# A nanobody interface with a Fundicoccus ignavus general stress protein

Target, the general stress protein: MSEEKELTREAHVEKVRQLIKDSEIALLTTVTPDGLETRPMVTQEIEFDGDLWFFTLKDTAKVTEIQENPAVNVGYVHKSKSFVSIRGVAEVVEDTDKKEELWNKAYEAIFDVDANDPTLILLKVLVQSVEYWEAGSIVKSAFNIARKLLINDAETEFGTNATVELDV

Starting nanobody (VHH): QVQLQESGGGLVQAGGSLRLSCAASGSIDSNQPMGWYRQAPGKQRELVAVIGAYSTNYADSVKGRFTISRDNAKNTVYLQMDSLRPEDTAVYYCNAYSADSPFPLYWGQGTQVTVSS

Co-folded model of the target and the binder:
């Protein structure tokens, strides 16, 4: 049971990783007092089994929104007409080493800063749940990623690593 | 509501020069980061050059041969292409980036550059 679920889950994760890697646009949705807001973003990295990374500027509405309510969705539309919907938790990350790791020299001109500028920040999305639809399939696939959170200064694990097939 | 229009493409012999223009209209900041991409037949679109308020960046394949510049009074970005090679043949696209991410938000229609040997 667990061995087969792990292999199937790993296959699903790798498939989603490839869909995201090939997608030009991430649609990041945040919660605001006025409802949900969505804007296009560029995914800098997807870690296997986990996290999405984005560059942005700290003095923007999306950063304030995430600091007030970290619940997010990230959507991808792949050119093959596959789709990905990701539920997760976003956080602002101040990590100079990570910024340097993900740095692209073109960003100096695009953001008008160097990699060490404190106005350039990372958003990290801790992926909790993934649903995706493959081109030519009448069913979607879904899986969850267990995340650990602090509750009352105690670490608690939420969610389970599970994979399901759902009707579309 | 931003529109980008490329011009200046054409046919040129190897070793020659062309200057591409990208006129921007609509609600665009005078220092908004802008760039040039190109796409050869059967290949992926690739970044050629980027210009921000204070700096520029070039793909290694064009460094030293291409120069990006802007005239903010005309809301126009230029790509001066010198020492052209047959492998520079492509459709060239101008873009403008989002203000707060490296997302290429707006695109022009493209202009064909053909370099004959």

The site joins a mostly helical target segment, Lys105 to Asp112, to strands carrying Ile25, Pro40, Val42 and Thr56, with Lys62 nearby. Numbering is sequential along each chain, without an antibody scheme. All structures and binding effects here come from computation rather than experiment. Each candidate is made from, and compared with, the best design so far, called the template.

## CDR2 and the helix

The first mutation, N57I, replaces an asparagine resting on target Lys105 and Ala106. Predicted affinity is about the same, so the template stays. Isoleucine meets target Ala106 and Ala109, and neighbouring CDR2 residues gain hydrogen bonds without evident benefit.

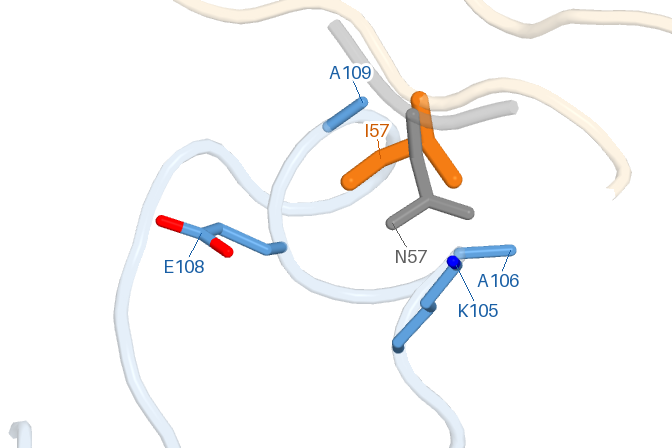
N57I, with the old side chain gray, the new one orange, and target Lys105, Ala106 and Ala109 blue. Here and below, any dashes link polar atoms that lie close in one sampled model; a bond that most other predictions lack is treated as absent in the text.

G52K puts lysine where glycine just grazes target Ala109. The candidate is expected to be a far weaker binder. It cannot be placed reliably, perhaps because a long side chain has no room against the helix.

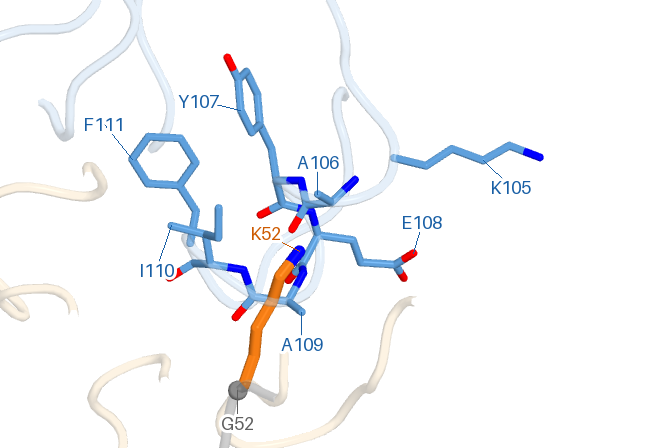
G52K laid onto the template's pose, beside target Lys105 to Phe111.

N57Y returns to the asparagine on target Lys105 and Ala106. Predicted affinity is higher, and this becomes the template. Tyrosine keeps both partners, while binder Ala53 and Tyr54 gain backbone hydrogen bonds to target Asp112. Isoleucine produced those bonds too, so the ring's fit in this setting is the likelier advantage.

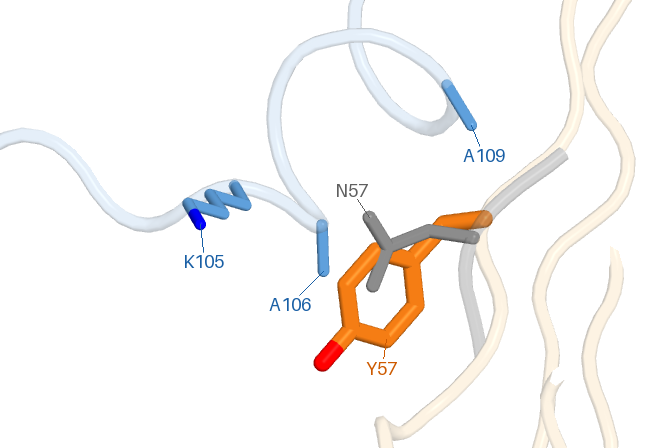
N57Y against target Lys105, Ala106 and Ala109.

## Around target Ile110 and the strands

P33V and Y54S change a CDR1 proline on target Ile110 and a tyrosine that packs against, and backbone-bonds to, target Asp112. Together they give lower predicted affinity. Valine keeps the Ile110 contact and serine hydrogen-bonds to Asp112, but the ring's packing and binder Ala53's bond disappear, possibly explaining the loss.

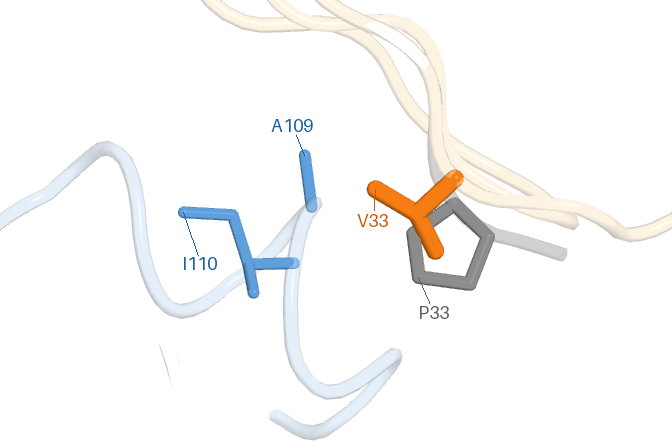
P33V beside target Ala109 and Ile110.

In CDR3, P102A and F103R replace a proline touching target Val42, Tyr107, Ile110 and Phe111, and a phenylalanine on target Ile25, Pro40 and Val42. A weaker binder is expected. Alanine no longer reaches Val42, while arginine brings a charge to phenylalanine's nonpolar partners. Either could be costly.

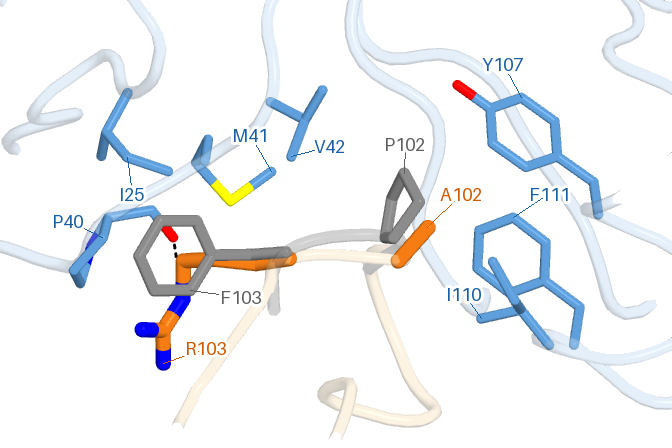
P102A and F103R among target Ile25, Pro40, Val42, Ile110 and Phe111.

D100Y removes an aspartate that forms a salt bridge with target Lys62, touches Leu57 and Thr60, and bonds through its backbone to Thr56. Predicted affinity is much lower. Tyrosine retains the Thr56 and Thr60 contacts only, suggesting that the charge pair matters here.

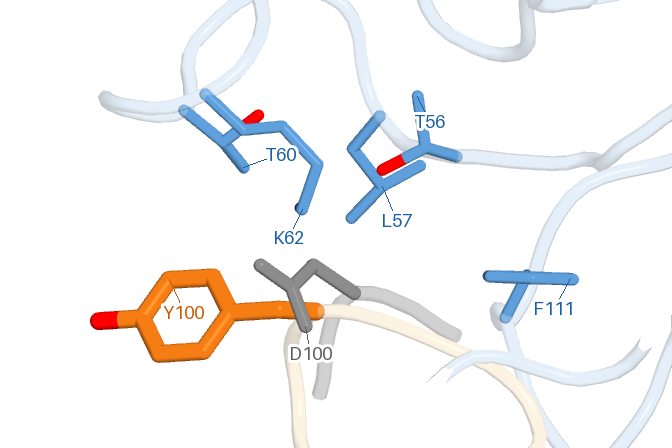
D100Y near target Thr56, Leu57, Thr60 and Lys62.

G52F and S55Q alter the glycine skimming target Ala109 and Asp112, and a serine bonded to the backbone of target Glu108. This is expected to be a far weaker binder, and no dependable placement emerges. Given the result with lysine, crowding at binder position 52 is the main suspect, though glutamine may contribute.

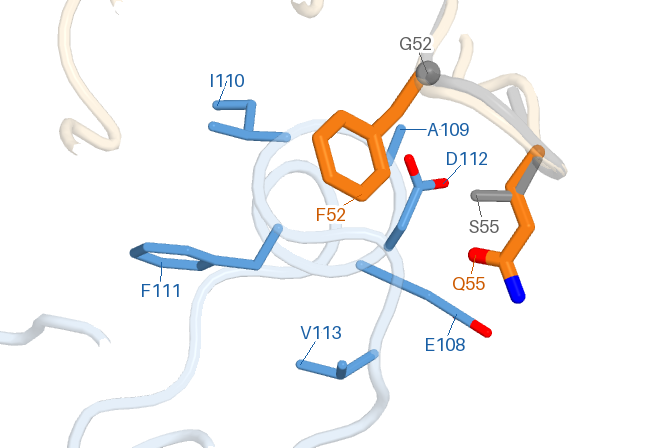
G52F and S55Q laid onto the template's pose, along target Glu108 to Val113.

Y97R and S98T change a tyrosine on target Ile110 and a serine with no persistent target contact. Predicted affinity falls sharply. Arginine still touches Ile110, threonine finds no steady partner, and binder Asp100 loses target Leu57. These small differences hardly explain so large a drop.

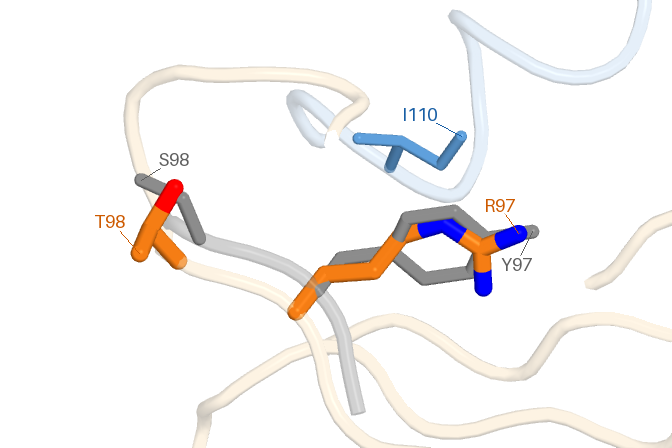
Y97R and S98T with target Ile110.

P33S and F103V revisit the proline on target Ile110 and the phenylalanine on target Ile25, Pro40 and Val42. The candidate is expected to be a stronger binder, and both mutations enter the template. Serine keeps the packing and adds hydrogen bonds to the backbone of target Ala109 and Ile110; valine adds target Met41 to the strand contacts. Satisfying polar groups at the helix end and seating a compact hydrophobe on the strands could each help.

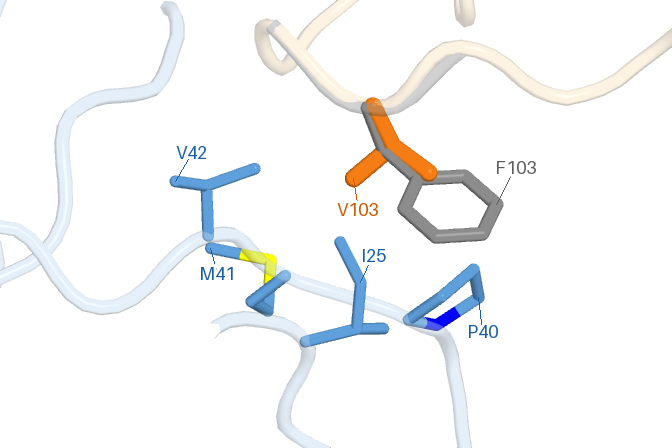
F103V against target Ile25, Pro40, Met41 and Val42.

D100N neutralizes the aspartate contacting target Thr56, Leu57, Thr60 and Lys62. Predicted affinity is lower, and asparagine holds only Leu57. Because amide and acid are nearly the same size, the lost salt bridge is a plausible cause, as it was with tyrosine.

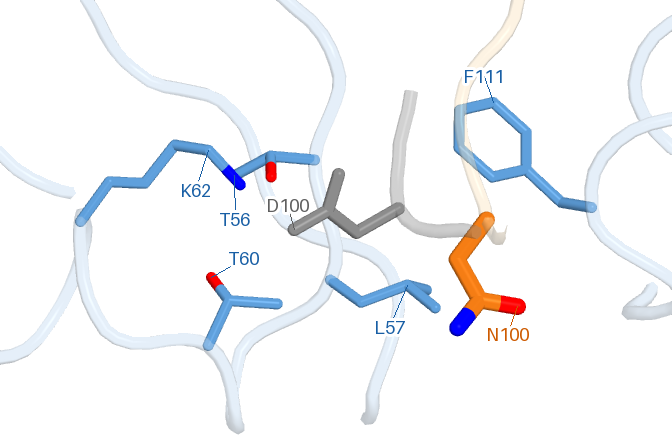
D100N near target Thr56, Leu57, Thr60 and Lys62.

## The helix end and its adjoining loop

V50W enlarges a CDR2 valine lying against target Ala109 and Ile110. A much weaker binder is expected. The complex cannot be modelled with confidence, so it is only an inference that the indole overfills a close-fitting spot.

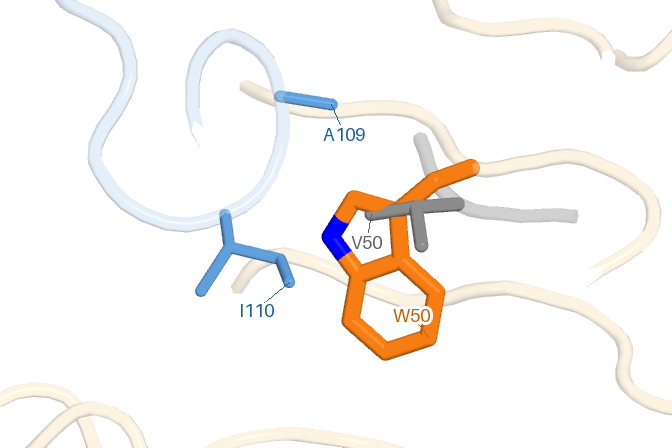
V50W with target Ala109 and Ile110.

S55L replaces a serine that hydrogen-bonds to target Asp112 and the Glu108 backbone. Predicted affinity hardly moves, and serine stays. Leucine lies against target Glu108, Ala109, Asp112 and Val113 and bonds to Asp112 through its backbone, apparently trading side-chain hydrogen bonds for packing of similar worth.

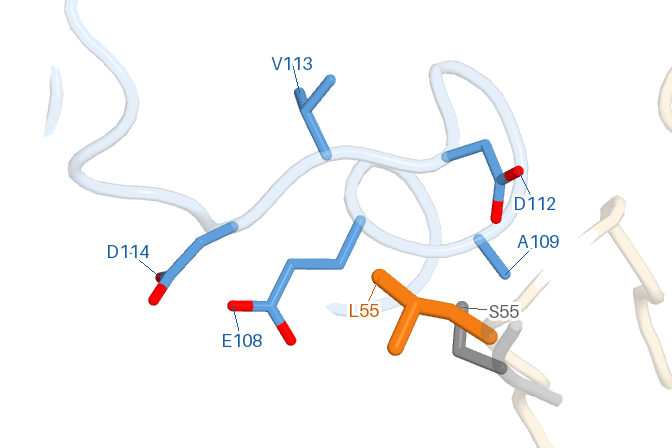
S55L beside target Glu108, Ala109, Asp112 and Val113.

## CDR3 between strands and helix

S101D and P102R change a serine that only brushes target Pro40, Met41, Phe55, Ile110 and Phe111, and the proline on target Val42, Tyr107, Ile110 and Phe111. Predicted affinity is higher, and both are carried forward.

Aspartate touches target Met41, hydrogen-bonds to Thr56 and forms a salt bridge with Lys62. Arginine rests on target Ile110 and Phe111 and bonds to their backbone. Binder Leu105 also gains target Pro40, while binder Asp100 releases target Thr56 and Leu57, and binder Ser55 loses its bond to target Glu108. The new polar contacts probably outweigh these losses, though neither mutation can be credited alone.

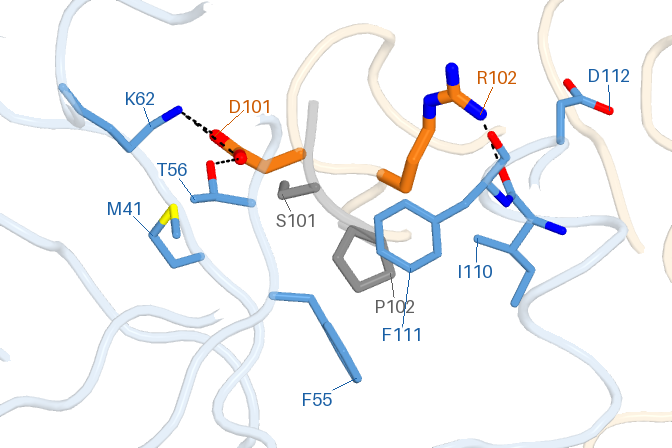
S101D and P102R among target Met41, Thr56, Lys62, Ile110 and Phe111.

## The helical face and the hydrophobic patch

S33D and A53N replace the serine bonded to the backbone of target Ala109 and Ile110, and an alanine whose backbone bonds to target Asp112. The candidate is expected to bind about as well, leaving the template unchanged. Asparagine adds packing and a further bond to Asp112, while aspartate loses serine's bonds and puts a like charge near that same residue. The effects may cancel.

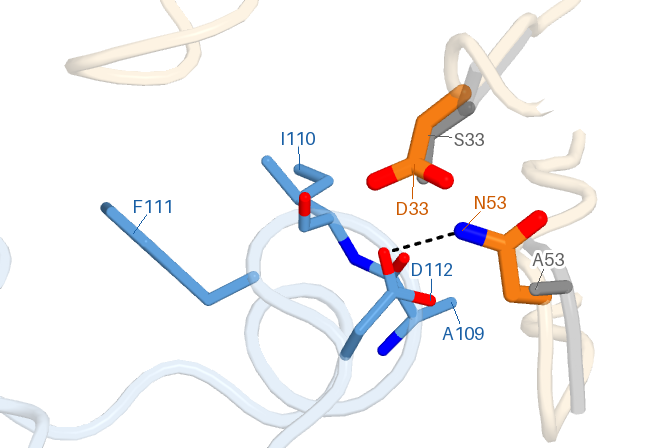
S33D and A53N around target Ala109, Ile110 and Asp112.

Y97R now comes alone, again replacing the tyrosine on target Ile110. Predicted affinity is essentially unchanged, and tyrosine is retained. Arginine maintains the packing, although binder Ser33 loses its bonds to the target backbone. This casts suspicion on S98T in the earlier pair, but the template has changed since then and may simply accommodate arginine better.

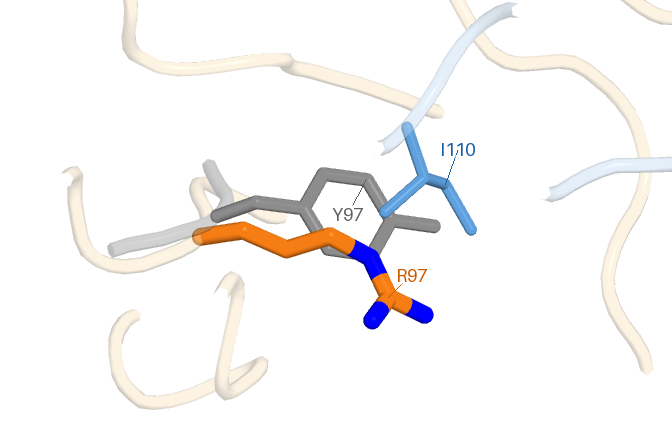
Y97R beside target Ile110.

N31Y and Y57V alter an asparagine at the fringe of target Asp112 and the tyrosine on target Lys105 and Ala106. Expected binding is comparable, and neither is adopted. Binder Tyr31 remains peripheral, while valine keeps both helix contacts and adds target Ala109. A ring at binder position 57 thus seems dispensable in this combination.

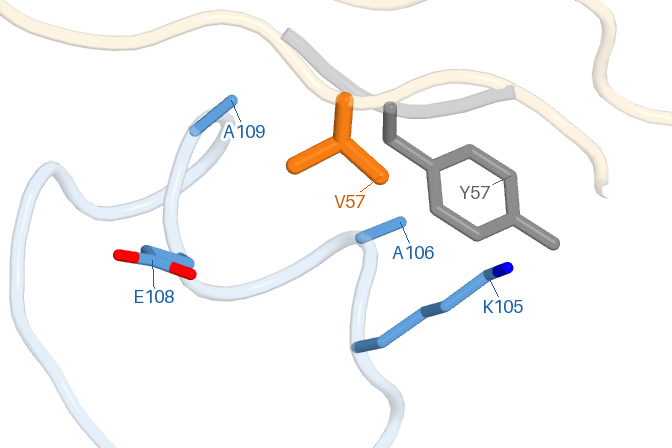
Y57V against target Lys105, Ala106 and Ala109.

Y97M and V103I change the tyrosine on target Ile110 and the valine on target Ile25, Pro40, Met41 and Val42. The pair has lower predicted affinity. Methionine still meets Ile110, but isoleucine loses Ile25. A poorer fit on the strands may be responsible, especially as arginine was tolerated at binder position 97, though the mutations are not separated.

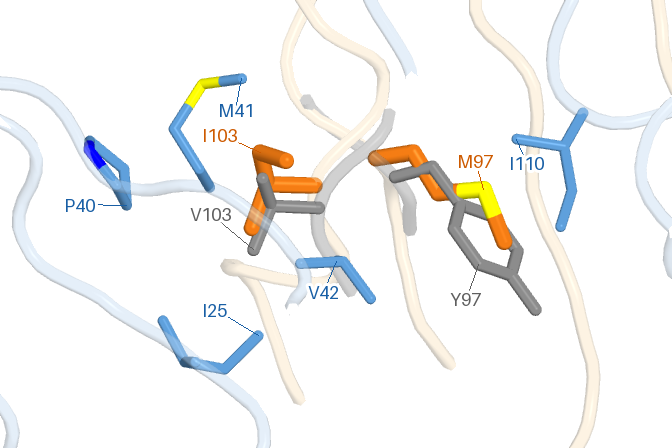
Y97M and V103I with target Ile25, Pro40, Met41, Val42 and Ile110.

## The whole interface

The best design carries P33S, N57Y, S101D, P102R and F103V, and its predicted affinity is far higher than the starting nanobody's. Its interface is modelled with confidence.

Final sequence: QVQLQESGGGLVQAGGSLRLSCAASGSIDSNQSMGWYRQAPGKQRELVAVIGAYSTYYADSVKGRFTISRDNAKNTVYLQMDSLRPEDTAVYYCNAYSADDRVPLYWGQGTQVTVSS

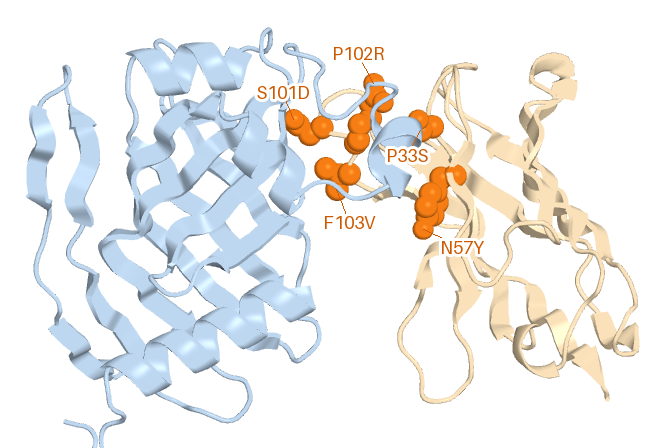
The final complex, with the target pale blue, the binder pale orange, and side chains that differ from the start as orange spheres.

The predictions favor a binder that surrounds target Ile110 with packing while hydrogen-bonding to the nearby backbone. Binder Val50 and Tyr97 supply packing, Ser33 and Arg102 do both, and the Ala53 backbone engages target Asp112. Tyrosine suits binder position 57, over target Lys105 and Ala106, though it may not be unique. On the strands, the favored arrangement has a compact hydrophobe at binder position 103 and an acid in CDR3, finally Asp101, within reach of target Thr56 and Lys62. The preferences at 33 and 103, and at 101 and 102, rest on paired mutations.

The predictions argue against bulky side chains at binder positions 50 and 52, against leaving target Lys62 without an acidic partner and, more tentatively, against placing a charge on the nonpolar patch beneath binder position 103.